Student: The target is gamma-glutamylcyclotransferase from Candidatus Nitrosopelagicus sp.

Target sequence: MNNPSKIMYFAYGSNLCIRQMDNRCPSNSKIGIGKLQGYRWIISARGYANVVKSSNDDVWGVIYEISMLDEEKLDVYEGVSTKCYLKDNLEILIDGKIENCLTYVDPVTDIGIPTSTYANVINEGLLDSKLPEQYVEKYLKPKITL

Starting binder: HPPTAEEEYQQAQDRFLELLAEFADEAESRDSEVSERIRELAEEFEAAGPDNPEVVDEVLDVLFEQLQNGLTERILRLGELFVWKN

Structure prediction before any mutation:
Amino acid sequence: MNNPSKIMYFAYGSNLCIRQMDNRCPSNSKIGIGKLQGYRWIISARGYANVVKSSNDDVWGVIYEISMLDEEKLDVYEGVSTKCYLKDNLEILIDGKIENCLTYVDPVTDIGIPTSTYANVINEGLLDSKLPEQYVEKYLKPKITL
Amino acid sequence: HPPTAEEEYQQAQDRFLELLAEFADEAESRDSEVSERIRELAEEFEAAGPDNPEVVDEVLDVLFEQLQNGLTERILRLGELFVWKN
């Protein structure tokens, strides 16, 4: 049964952490994991997770079902009004089906280094999310085990 | 001379704390629990190092449930600088 007030949200950075996500979006329900095809996970020069187009790469993340109020709160956290992160709807592969999911993407694509505390929150989220081990080892661990 | 990135961050932090104090003062008579909570969070934020934004997440949660006006909007916008993006 679909709830018309619910939004599918794809998280690939610190919002992989359920503790943080529960604070930011109290109505969230974790649906599972999904794959954004043709993108590469990075830490940008801004110091936060981003995704950039890359035809030979994929990004794994968590899918949450969130309310419209949760989306309004996320827009504040992501700095949408000041164009820090931009909103998009990207096609995410979930259990063999494509779903359009709200995704936040930073126009800054230069590579940078995360703070240790930001990296630690992502590490906590990786324990929660059980993303494919080979994905985590290839893309995330080299950047967040500083 | 133009400010360094560290100086810009400190100026934003000082301004954020000033706005939180203004909010707490204005809220004191209408919702003393919210006023007290914001003062506590402001103290925690001031004591935190530059890499500990979790307190700011809670500030923003409190402010989000308040009437959105010029002051709350300025606090929310400035607070964006201190939370982990994405």

Every structure here is a prediction, and every effect on binding comes from computation rather than experiment.

What does W84D do to the binder?

Tutor: This mutant is expected to be a stronger binder. In the binder's tail loop, W84 lies against the target's Y48, T117, Y118 and V121, with a backbone hydrogen bond to R24. Aspartate keeps that bond and both tyrosines but loses T117 and V121. Elsewhere, the binder's F64 trades the target's E72 for Y77, and hydrogen bonds to the target's T117 and T82 disappear. A negative charge near R24 may help, although no salt bridge appears. The mutant becomes the incumbent, the design that further edits build on and are compared with.

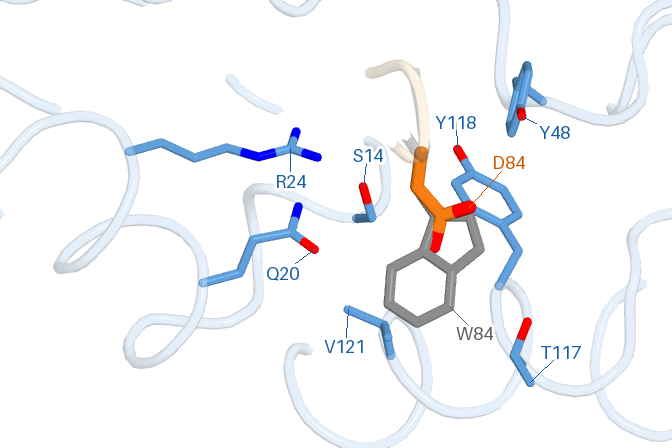
Close-up of W84D, with the old side chain gray, the new one orange, and target residues including R24, Y48 and Y118 blue. Dashes in these pictures mark polar contacts in a single prediction; the text goes by what most predictions agree on, which may be fewer bonds.

Student: How does D51L fare?

Tutor: Computed binding goes down, so the incumbent stays. The binder's D51, in a loop, only grazes the target's T117. Leucine finds no lasting partner, and the binder's F64 loses the target's Y77. Aspartate may be better at shaping this loop just before helix 3.

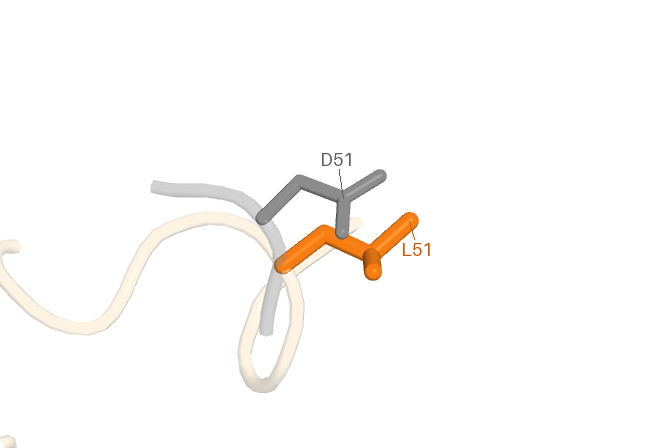
Close-up of D51L, with no target residue near enough to draw.

Student: And L60A, in the binder's helix 3?

Tutor: It is predicted to be severely damaging and is dropped. L60 rests against the target's Y77, whereas the alanine mutant cannot be placed on the target with confidence. A methyl group is probably too small to cover that aromatic ring as leucine does.

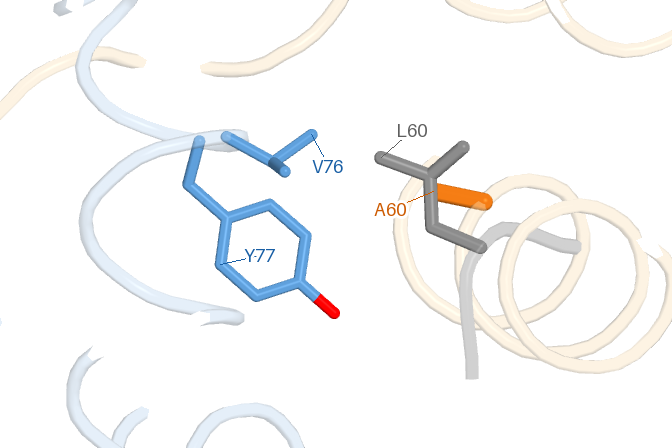
Close-up of L60A with the target's V76 and Y77.

Student: What about R15E, a charge reversal in helix 1?

Tutor: It is predicted to be tolerated, with essentially no change, and the incumbent stands. Neither arginine nor glutamate at this binder position keeps in touch with the target, which may be why the charge matters so little.

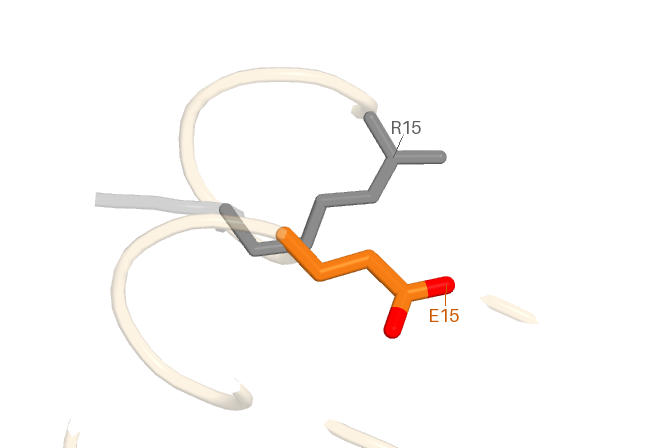
Close-up of R15E, with no target residue close enough to show.

Student: What happens with V83Y?

Tutor: Computed binding falls sharply, and the edit is discarded. V83, in the binder's tail, is another nonpolar partner for the target's Y77. With tyrosine there, the arrangement of the complex is uncertain. My inference is that the space fits a compact side chain and a second ring crowds it.

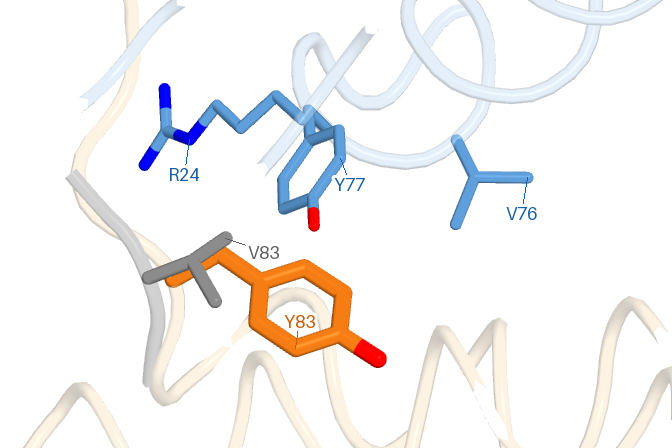
Close-up of V83Y with the target's R24, V76 and Y77.

Student: How about D61R, in helix 3?

Tutor: It is predicted to boost binding. The binder's D61 forms a salt bridge with the target's K73; arginine gives that up and lies against the target's N23 instead. Its longer reach may provide a more useful contact, so a salt bridge is not automatically the best option. The incumbent now carries W84D+D61R.

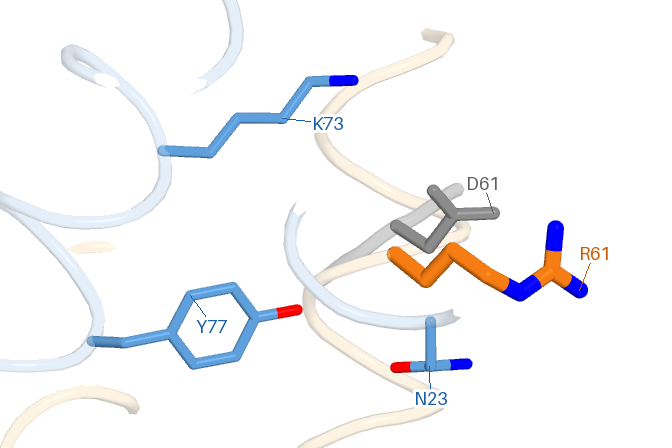
Close-up of D61R with the target's N23, K73 and Y77.

Student: What is the effect of R77A, in helix 4?

Tutor: The mutant is expected to be a much weaker binder and is set aside. Neither the binder's R77 in this incumbent nor the alanine holds a consistent target contact, and the binder's E80 even gains a hydrogen bond to the target's T82. The contacts do not explain the loss.

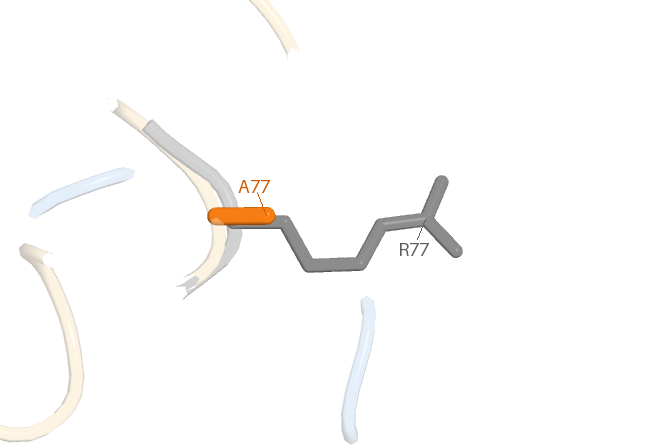
Close-up of R77A, with no target residue within drawing range.

Student: And A48P, in helix 2?

Tutor: It is predicted to diminish binding greatly, so the alanine stays. The binder's A48 has no regular partner on the target, yet the proline mutant gives no reliable model of the complex. Proline lacks a backbone NH and restricts the chain's angles, so it may distort the binder's own fold.

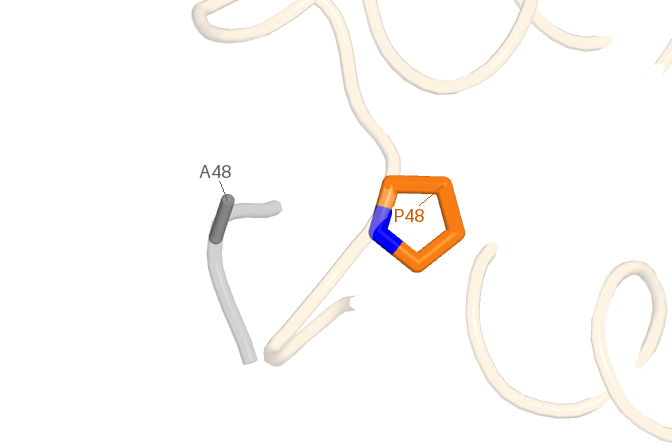
Close-up of A48P overlaid on the incumbent's pose, with no target residue near enough to draw.

Student: What does L76F do?

Tutor: Computed binding drops steeply, and the edit is not kept. The binder's L76, in helix 4, just brushes the target's V76, and phenylalanine does the same. That leaves the drop unexplained, though the ring might disturb how the binder's helices fit together.

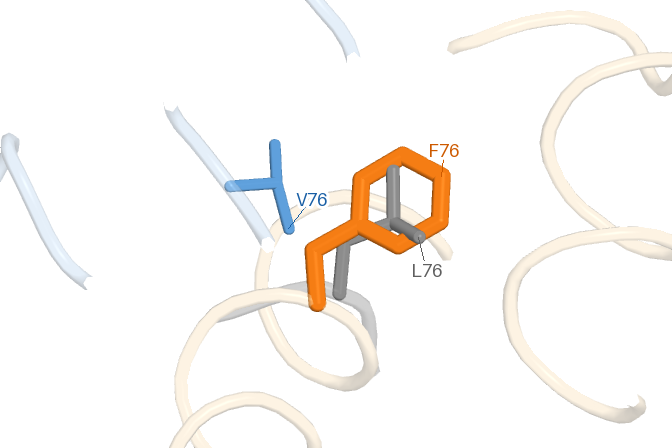
Close-up of L76F with the target's V76.

Student: How does P53A turn out?

Tutor: This mutant is expected to be a weaker binder, leaving the incumbent in place. P53, early in the binder's helix 3, lightly touches the target's T117, and alanine loses that touch. The binder's D57 and R61 gain hydrogen bonds to the target's N23, and D57 settles against its R24, but these evidently do not compensate. Proline's rigidity may help set the start of the helix.

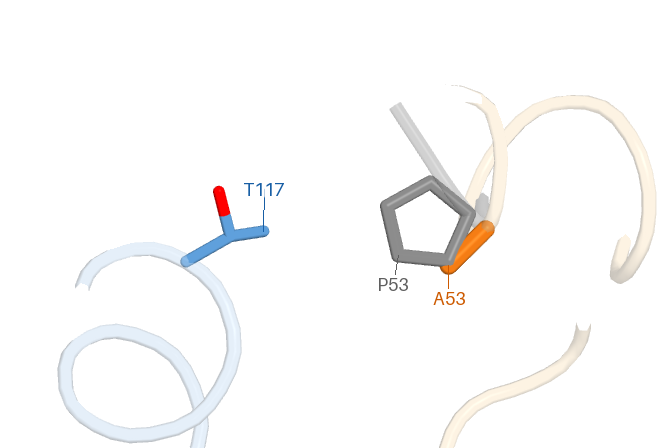
Close-up of P53A with the target's T117.

Student: What about L76K?

Tutor: It is predicted to be highly damaging and is rejected. Like leucine, lysine only skims the target's V76, and it also brushes S81. Meanwhile the binder's E80 shifts from the target's V76 to T82. Since both an aromatic and a charged replacement do poorly, leucine's size and nonpolar shape may be what holds helix 4 in position.

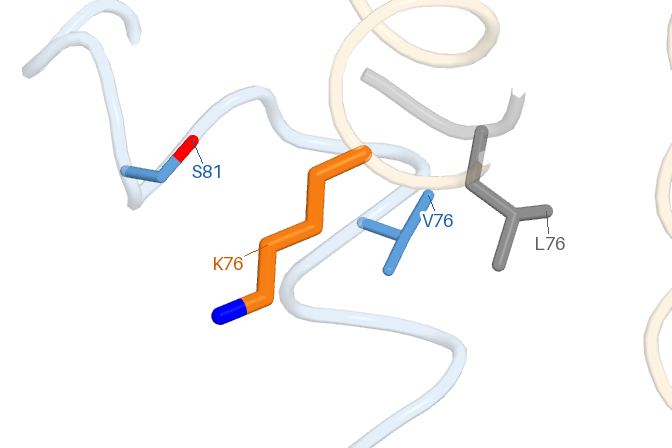
Close-up of L76K with the target's V76 and S81.

Student: And E80K, also in helix 4?

Tutor: Computed binding goes down a long way, so the incumbent is unchanged. The binder's E80 leans on the target's V76 and hydrogen-bonds to its S81. Lysine keeps the hydrogen bond but loses V76. That loss may matter, or a long, positive side chain may be a poor fit here.

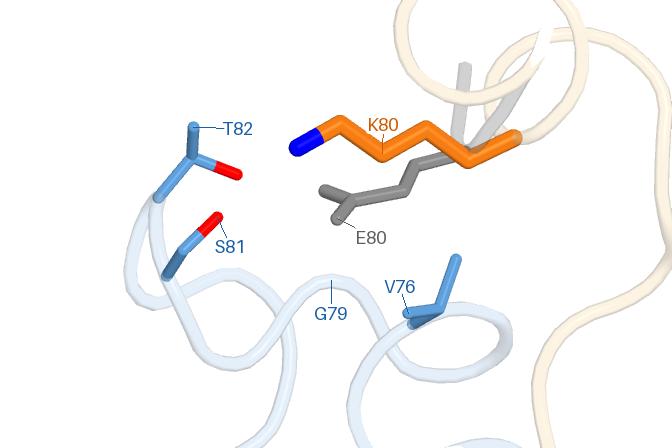
Close-up of E80K with the target's V76, G79, S81 and T82.

Student: What comes of D57E, in helix 3?

Tutor: It is predicted to diminish binding and is not carried forward. The binder's D57 makes a salt bridge with the target's R24 and a hydrogen bond, involving backbone, with its Y77. Glutamate preserves the bridge but merely rests against Y77. The charge is the same, so the extra methylene probably spoils the geometry.

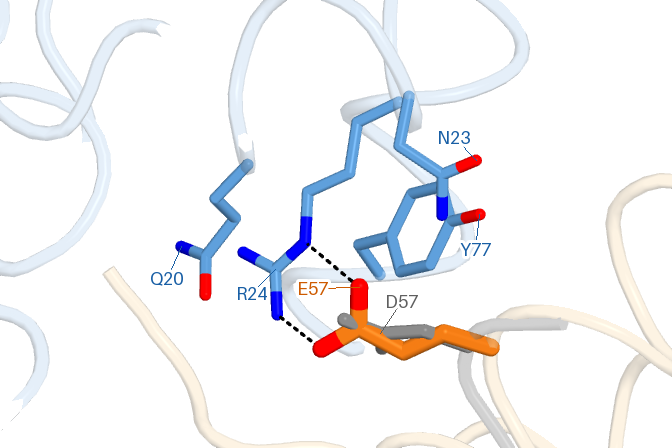
Close-up of D57E with the target's Q20, N23, R24 and Y77.

Student: How does K85R fare, in the tail?

Tutor: The mutant is expected to be a far weaker binder, and lysine is retained. The binder's K85 nestles among the target's Y48, Y77, E78, C84 and Y85. It hydrogen-bonds to the backbone of Y77, and its own backbone bonds to the target's Y118. With arginine, no trustworthy binding position emerges. The broad guanidinium group probably cannot fit where a slender lysine does.

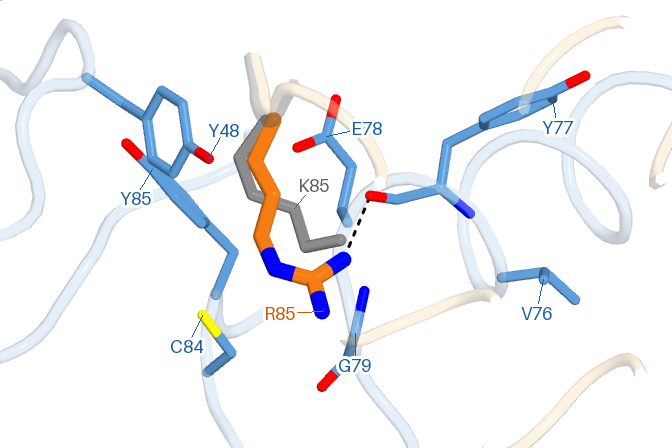
Close-up of K85R with target residues including Y48, Y77, E78, C84 and Y85.

Student: What does D57I do?

Tutor: It is predicted to be very damaging and is dropped. The mutant's placement is too doubtful to read contacts from, but isoleucine has no charge to replace aspartate's salt bridge with the target's R24. Together with D57E, this suggests that the binder needs both a negative charge and a short side chain here.

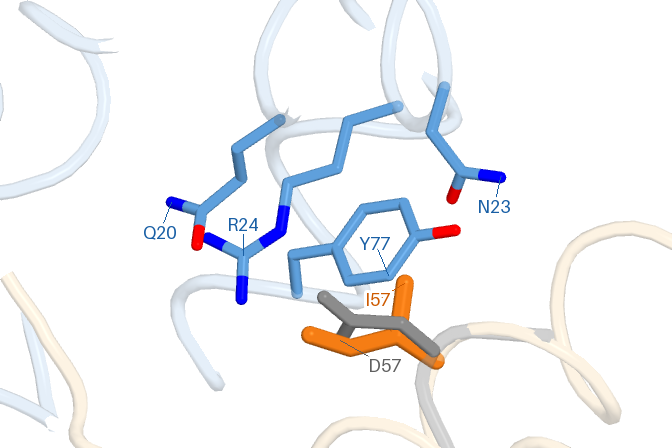
Close-up of D57I overlaid on the incumbent's pose, with the target's Q20, N23, R24 and Y77.

Student: And E80S?

Tutor: It is predicted to be advantageous, and the mutant becomes the incumbent. Serine loses glutamate's hydrogen bond to the target's S81 but stays against its V76, and the binder's N86 gains a backbone-to-backbone hydrogen bond with the target's G13. E80K made the opposite trade, keeping S81 and losing V76, so V76 appears to be the more valuable partner. The smaller side chain may also let the tail settle better.

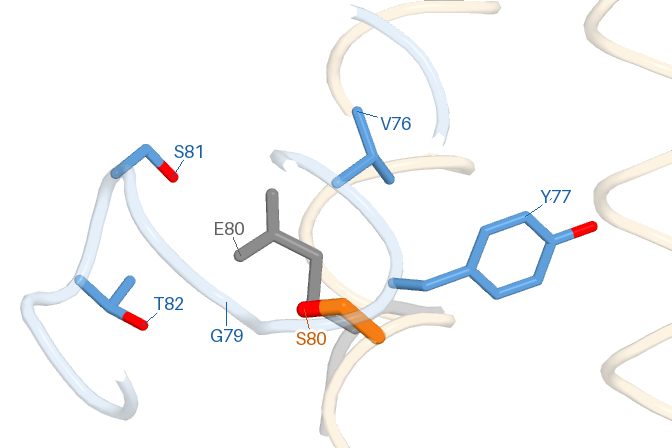
Close-up of E80S with the target's V76, Y77, G79, S81 and T82.

Student: Which design is best overall?

Tutor: The one carrying W84D+D61R+E80S. It is expected to be a much stronger binder than the starting design, and its interface is modelled with confidence.

Final binder: HPPTAEEEYQQAQDRFLELLAEFADEAESRDSEVSERIRELAEEFEAAGPDNPEVVDEVLRVLFEQLQNGLTERILRLGSLFVDKN

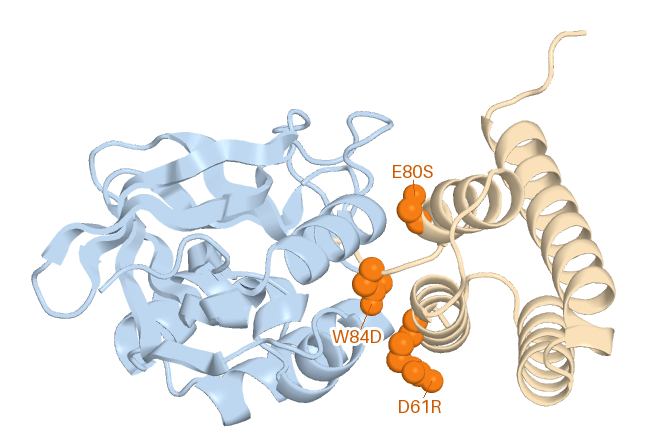
The whole final complex, with the target pale blue, the binder pale orange, and side chains that differ from the start as orange spheres.

Student: So what does this target want from a binder?

Tutor: The predictions favor nonpolar cover for the target's Y77, supplied by the binder's L60, V83 and F64. In helix 3 they favor a short acid at 57 facing the target's R24, and arginine at 61 reaching its N23. In helix 4 they favor a small serine at 80 beside the target's V76, with R77 retained, which meets the target's T82 in the final model.

In the binder's tail, they favor aspartate over tryptophan at 84, and lysine at 85 among the target's tyrosines. The binder's N86 hydrogen-bonds to the target's Y12, G13, S14, A49 and E78, and the binder's E54 pairs with the target's R19. Neither is edited, nor is F64, so their importance rests on contacts alone.

The predictions argue against shrinking the binder's L60, enlarging V83 or K85, lengthening D57 or making it nonpolar, and putting lysine at 80. They also favor leaving the binder's A48, D51, P53 and L76 as they are, since these may support its shape despite having little or no contact with the target.